Designing a minibinder against the HicA toxin

The target is HicA, the toxin of a toxin-antitoxin system from Pseudomonadota: MKVRHKSTLHAVFRRPTHGGIVFAEIESLIVALGGEVREGAGSRVAFELNGSRRYLHRPHPGKDAKKYQVEEVREWFIELGVTP

The starting design is a minibinder of 93 residues: QQEIAQEIAQEVAQELQQDAAASSVPAGADEVAQEYAEMFYDERGGNELAKSAFLLAFGLLRENMPFSEDEDVDEFFYRIMRALRRRLRRHLQ

Modelled complex:
């Protein structure tokens, strides 16, 4: 896994929750972990990793993931046993 | 089955209402709730208990929405889903 993806993974796990993570970097991280990112209706995105699925909406306006979205990804990674 | 969903929904509703002041239901919330219910159902592997608990929890919360004016509607529904996941884990093992 590249240094960039390791940095994103560490950022997802930072406390207090990081507000400056670009959503597309979370998408790239999931792909780098062997997952898939699929487009849904509107801004909906389906993430698949290790046989598990989660849905988020791409942020509007801007490109940064909302704090609650980072928390959603963090909790999902914990469920899957993905840690930094 | 339905009794378990009702119990979980009551617990989630009580938890979330302790955390925020009551507010009015945003326009279109019922339709968005149906979308989130289907997403949660699918996330949990086609789990009818999960879907039922989600809809029941939203139904209880919509009467006294613990929702601030500046809170993203999506964030509210993710709070419901997080609380449900913690409780459903006890029933899906």
């Amino acid at each position: 896994m590249k240094v960039r993806h390791k940095s994103t993974l560490h950022a997802v796990f930072r406390r207090p929750t990081h507000g400056g993570i670009v959503f597309a970097e979370i998408e790239s991280l999931i792909v780098a972990l062997g997952g898939e990112v699929r487009e849904g209706a509107g801004s909906r995105v389906a993430f698949e990793l290790n046989g598990s699925r989660r849905y988020l909406h791409r942020p509007h306006p801007g490109k940064d993931a909302k704090k609650y979205q980072v928390e959603e990804v963090r909790e999902w990674f914990i469920e899957l046993g993905v840690t930094p | 089955q339905q009794e378990i969903a009702q119990e979980i929904a009551q617990e989630v509703a009580q938890e979330l209402q302790q955390d925020a002041a009551a507010s009015s239901v945003p326009a279109g919330a019922d339709e968005v709730a149906q979308e989130y219910a289907e997403m949660f159902y699918d996330e949990r592997g086609g789990n009818e208990l999960a879907k039922s608990a989600f809809l029941l929890a939203f139904g209880l919360l919509r009467e006294n929405m613990p929702f601030s004016e500046d809170e993203d509607v999506d964030e509210f529904f993710y709070r419901i889903m997080r609380a449900l996941r913690r409780r459903l884990r006890r029933h899906l093992q």

The target site has a largely basic strand surface (Arg44, Arg53, Arg54, Tyr55, His57), a loop residue (Lys66), and an acidic helical surface (Tyr68, Glu71, Glu72, Glu75, Glu79). The binder's helix 2 lies against the strands and its helix 4 mainly against the helical surface, while its loop residue Asp72 reaches Lys66. All structures and binding effects described here are computed, and none is measured.

The first variant, D42Y, is predicted to be neutral. In helix 2, binder Asp42 forms a salt bridge with target Arg53 and a hydrogen bond with target Tyr55, whereas tyrosine keeps no steady contact. The contacts do not explain why this loss costs so little. The starting design remains the best design so far.

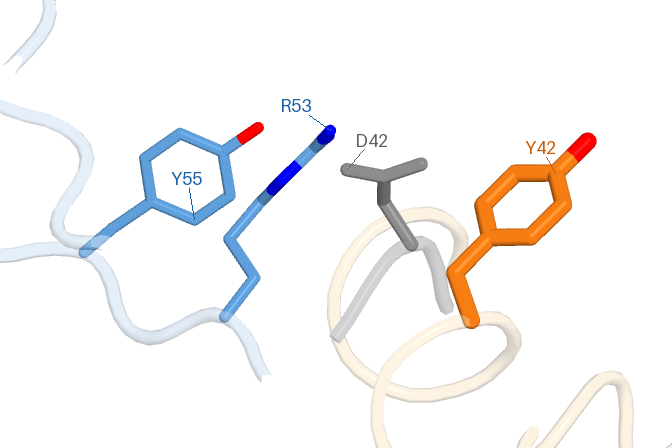
D42Y near target Arg53 and Tyr55, with the old side chain in gray, the new one in orange and target residues in blue. Here and below, any dashes link polar atoms that lie close in one sampled model; the text follows the consensus of the predictions, so the two can differ.

Together, E43D and R82T are predicted to weaken binding greatly, and the variant cannot be placed reliably on the target. Binder Glu43 in helix 2 pairs with target Arg54, and binder Arg82 in helix 4 with target Glu71. The shorter aspartate may not reach its partner, and threonine has no charge to offer, but either could be responsible. Neither is kept.

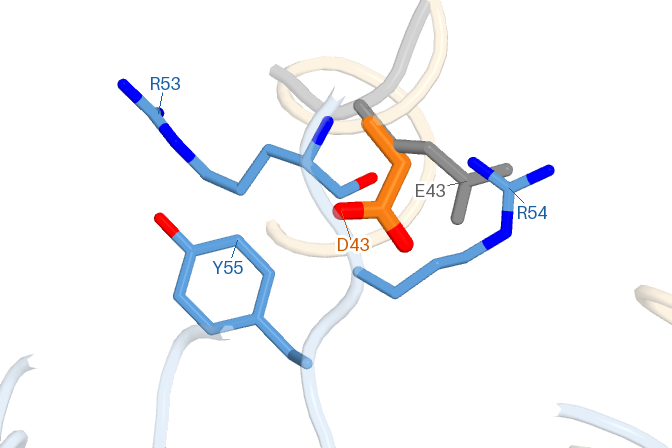
E43D with target Arg53, Arg54 and Tyr55.

R82Y leaves predicted binding about the same. The binder gives up its salt bridge to target Glu71, and the new ring rests against target Glu75. Packing may compensate for the lost charge pair, but the starting design stays in place.

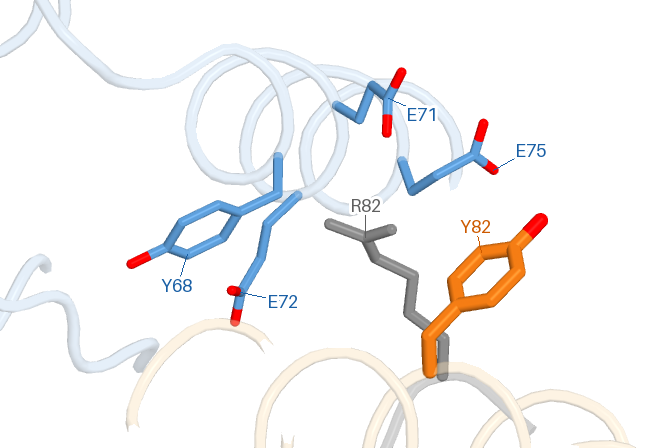
R82Y with target Tyr68, Glu71, Glu72 and Glu75.

The variant carrying M39V and R85P is a much poorer predicted binder, with an uncertain pose, and is dropped. Binder Met39 in helix 2 lies against target Arg44 and Tyr55, which a short, branched valine may struggle to reach. Binder Arg85 in helix 4 bridges to target Glu72; proline removes that charge and tends to disrupt helices. The two effects cannot be separated.

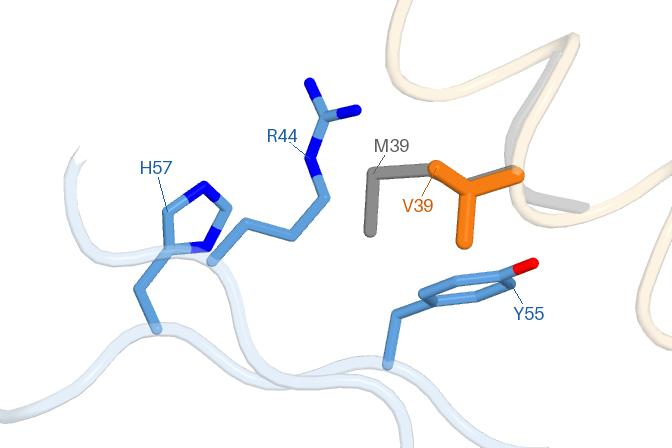
M39V laid onto the earlier design's pose, with target Arg44, Tyr55 and His57.

V32R with E75L is predicted to strengthen binding. In helix 2, binder Val32 has no steady contact, while arginine just grazes target His57. In helix 4, binder Leu75 sits against target Tyr68 as the glutamate did, and a nonpolar side chain plausibly suits that ring better. Although binder Asp42 loses its contacts with target Arg53, the variant becomes the best design so far, with both mutations carried forward.

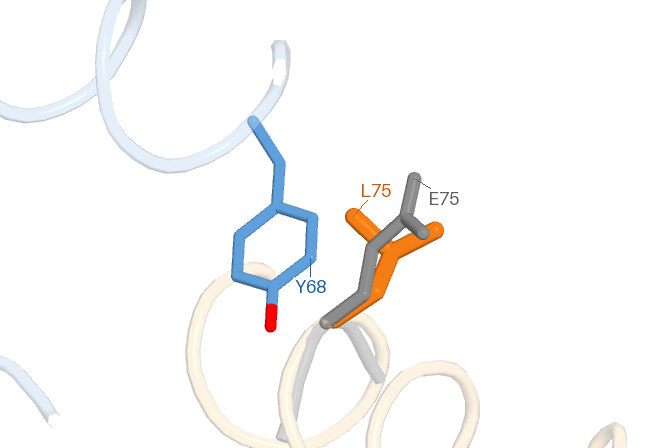
E75L beside target Tyr68.

D74G is predicted to be beneficial and is kept. Binder Asp74 in helix 4 only brushes target His57 and Tyr68, and glycine retains just the faint contact with Tyr68. No new interaction appears, so the gain may come from clearing a side chain out of a tight spot.

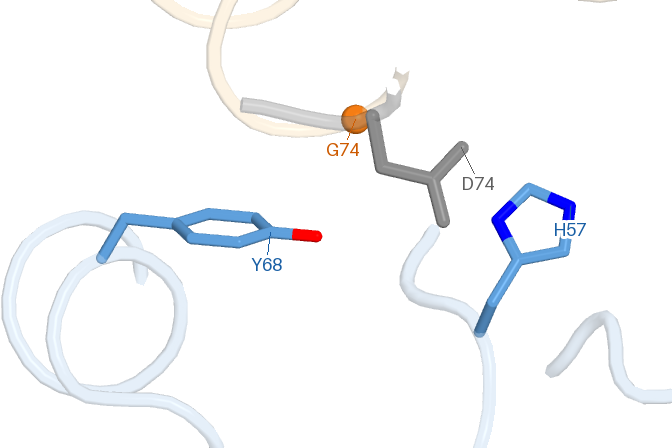
D74G with target His57 and Tyr68.

With R82K, predicted binding weakens sharply, and no dependable pose emerges. Binder Arg82 at this stage forms salt bridges with target Glu71 and Glu75. Lysine keeps the charge but lacks the broad guanidinium group that can span two carboxylates. That is at most a partial explanation, since tyrosine was tolerated here in the starting design. Arginine stays.

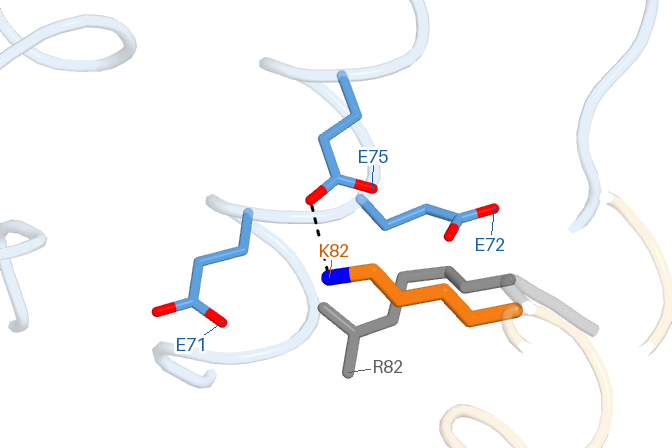
R82K with target Glu71, Glu72 and Glu75.

The mutation E63Q is predicted to be neutral. Binder position 63 lies in helix 3, and neither glutamate nor glutamine makes steady contact with the target, which fits the lack of effect. The best design so far is unchanged.

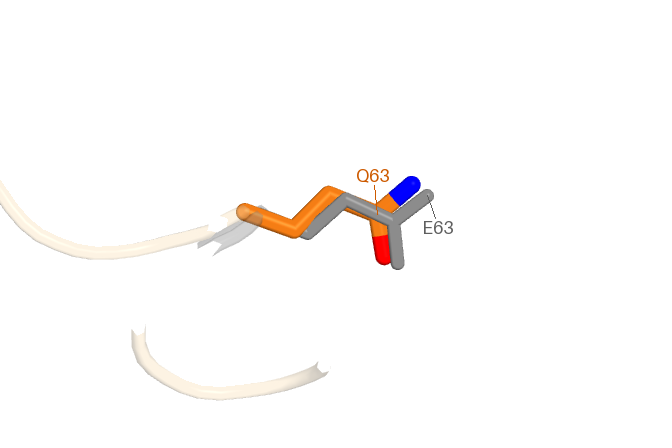
E63Q, with no target residue close enough to be drawn.

D42N gives a far poorer predicted binder and is discarded. Binder Asp42 now has a backbone hydrogen bond with target Arg53 and a hydrogen bond to target Tyr55. Asparagine merely leans on Tyr55, and binder Arg82 also loses its packing against target Glu75. The lost bonds may matter, yet D42Y shed this position's contacts at little cost, so any need for aspartate seems to depend on the surrounding design.

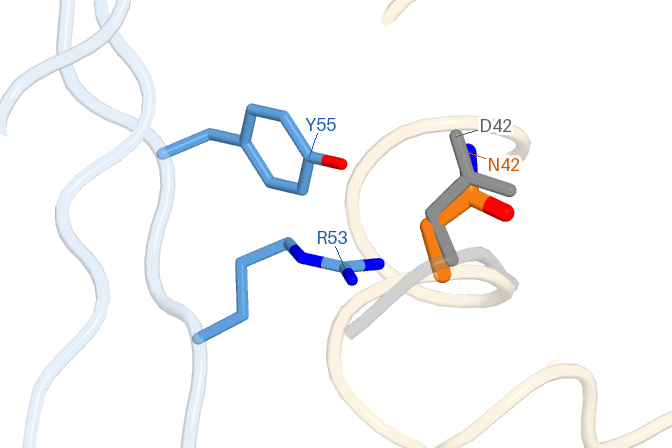
D42N with target Arg53 and Tyr55.

G74S is predicted to be strongly deleterious, leaving the binder's placement in doubt. Binder Gly74 lies just within reach of target Tyr68, and even a small polar side chain may be unwelcome there. The contacts do not explain the size of the loss, given that earlier designs accommodated aspartate. Glycine is retained.

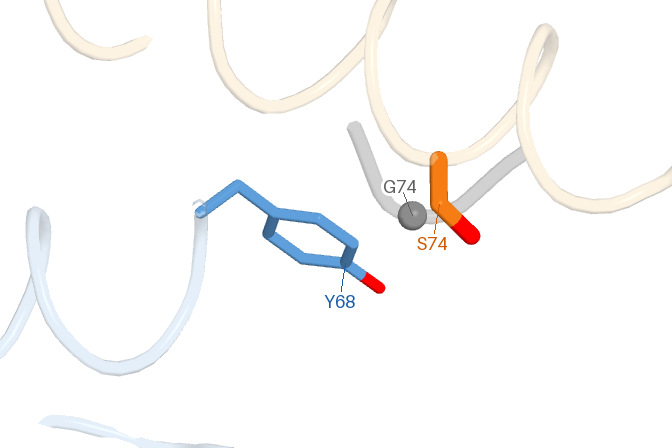
G74S laid onto the earlier design's pose, beside target Tyr68.

Combining M39E and D72E is predicted to weaken binding severely, with no trustworthy pose. Binder Met39 now nestles among target Arg44, Tyr55 and His57, where a carboxylate would probably be costly to bury despite the nearby arginine. In the binder's loop, glutamate keeps the charge of Asp72 but could misalign its salt bridge to target Lys66. Either might be at fault, and both are dropped.

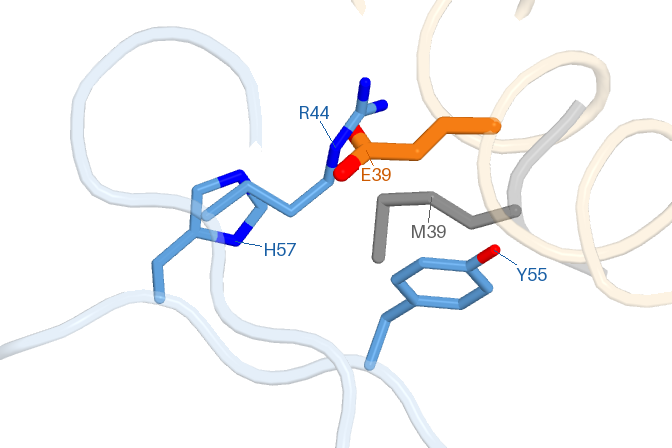
M39E laid onto the earlier design's pose, with target Arg44, Tyr55 and His57.

R44Q makes a better predicted binder. The binder's own Arg44, in helix 2, puts a positive charge close to target Arg54. Glutamine is uncharged and makes no steady target contact, so relief of repulsion is the likely benefit. This variant becomes the best design so far.

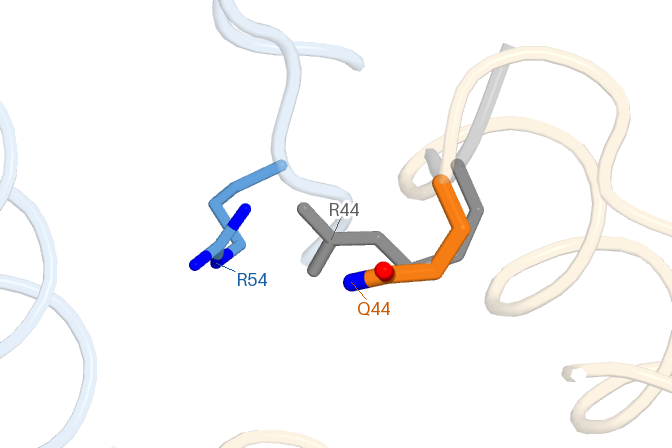
Binder mutation R44Q near target Arg54.

The pair Y36F and Y78E is predicted to be highly deleterious, and the variant finds no reliable position on the target. Binder Tyr36 in helix 2 rests on target His57, and phenylalanine removes only its hydroxyl. Binder Tyr78 in helix 4 lies against target Tyr68 and Glu72, so glutamate replaces a ring with a negative charge beside an acidic surface. That looks the harsher change, though it is not tested alone. Both tyrosines stay.

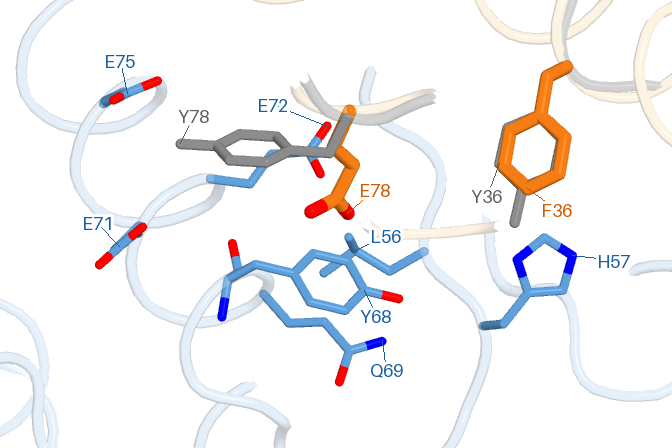
Y78E and Y36F laid onto the earlier design's pose, with nearby target residues including His57, Tyr68 and Glu72.

E48P with R82K is predicted to strengthen binding, and both are carried forward. Binder position 48 in helix 3 has no steady target contact before or after. Binder Arg82 by now pairs only with target Glu75, and lysine preserves both that salt bridge and the packing. The contacts do not explain the gain. Since R82K alone fared badly earlier, its effect appears to depend on context, perhaps on Pro48 or the intervening R44Q.

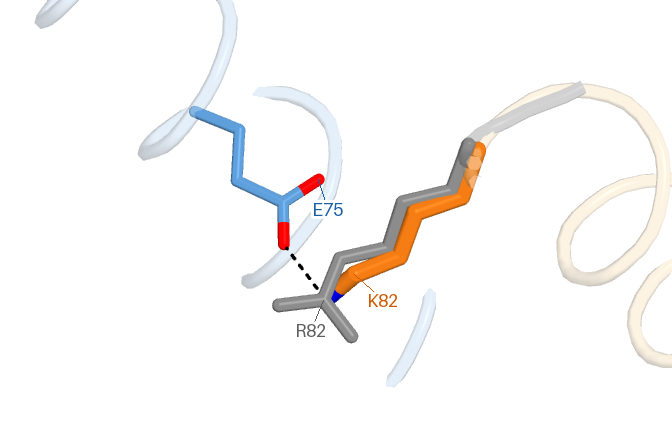
R82K beside target Glu75.

A variant with M39F and R89H is a far poorer predicted binder, and its pose is unreliable. Phenylalanine is nonpolar like binder Met39, but its rigid ring may fit badly among target Arg44, Tyr55 and His57. In helix 4, a shorter and mostly uncharged histidine is unlikely to maintain the salt bridge from binder Arg89 to target Glu79. The loss cannot be assigned to one mutation, and neither is adopted.

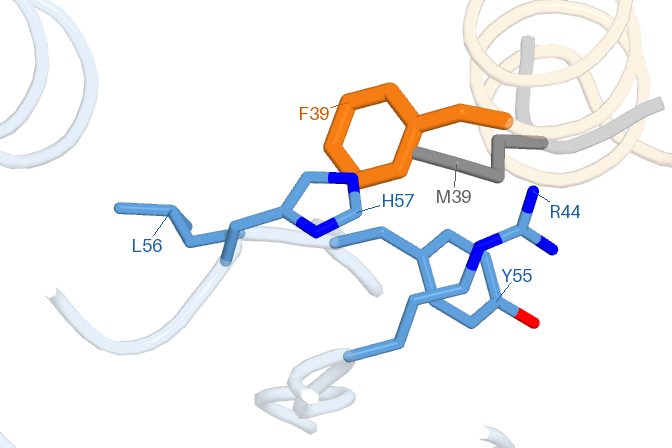
M39F with target Arg44, Tyr55, Leu56 and His57.

G74D and L75E together are predicted to weaken binding greatly and are rejected. They restore the binder's starting residues: Asp74 again skims target His57 and Tyr68, and Glu75 lies against Tyr68. Binder Tyr78 also loses a hydrogen bond to the target's Glu75. Read alongside the earlier gains, this suggests that acidic side chains suit this patch poorly.

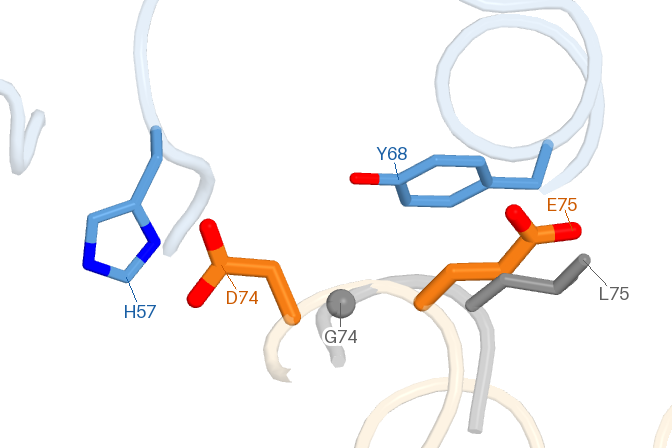
L75E and G74D with target His57 and Tyr68.

G74F with M81R is predicted to be strongly deleterious. In helix 4, binder Phe74 presses against target His57, and binder Arg81 turns methionine's slight contact with target Glu72 into a salt bridge. Binder Glu43 also gains contacts with target Tyr55. However, binder Arg32 and Glu35 lose their hydrogen bonds to His57, and Met39 no longer touches it. The new ring may displace these partners, though Arg81 could share the blame. Neither mutation is kept.

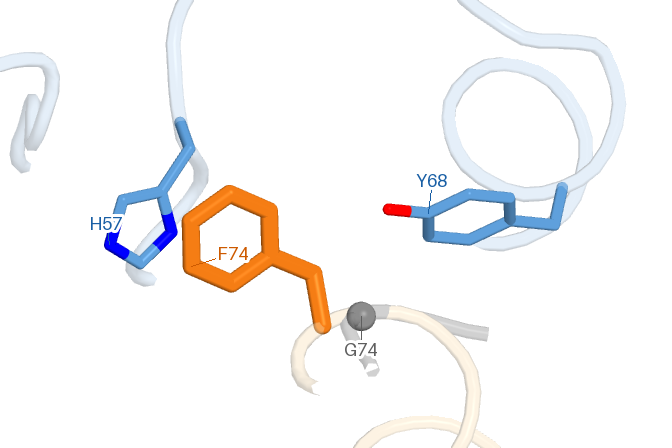
G74F with target His57 and Tyr68.

The best design overall carries V32R, R44Q, E48P, D74G, E75L and R82K. It is a far better predicted binder than the starting design, and its interface is modelled with confidence: QQEIAQEIAQEVAQELQQDAAASSVPAGADERAQEYAEMFYDEQGGNPLAKSAFLLAFGLLRENMPFSEDEDVGLFFYRIMKALRRRLRRHLQ

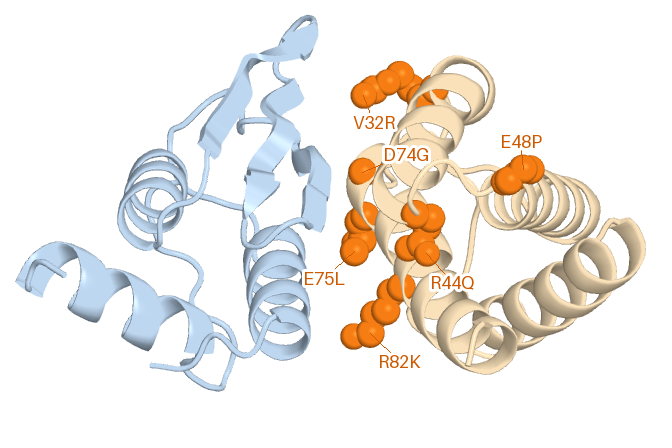
The whole final complex, with the target in pale blue, the binder in pale orange and side chains that differ from the start as orange spheres.

Against the target's strands, the predictions favor acidic residues on binder helix 2: Glu35 for target Arg44, Asp42 for Arg53 and Tyr55, and Glu43 for Arg54. Flexible, nonpolar binder Met39 fits among target Arg44, Tyr55 and His57, while binder Arg32, Glu35 and Tyr36 surround His57. In the loop, binder Asp72 pairs with target Lys66.

Against the target's helical surface, they favor glycine at binder position 74, nonpolar Leu75 and aromatic Tyr78 beside target Tyr68. Basic binder residues follow: Lys82 for target Glu75, Arg85 for Glu72 and Arg89 for Glu79. The preference at position 82 varies with context, and the support for positions 36, 39, 43, 72, 75, 78, 85 and 89 comes from contacts and paired mutations.

The predictions argue against a positive charge at binder position 44, asparagine at 42 and the side chains tried in place of Gly74. They also suggest avoiding acidic residues at binder positions 75 and 78, and bulk that disturbs the contacts around target His57.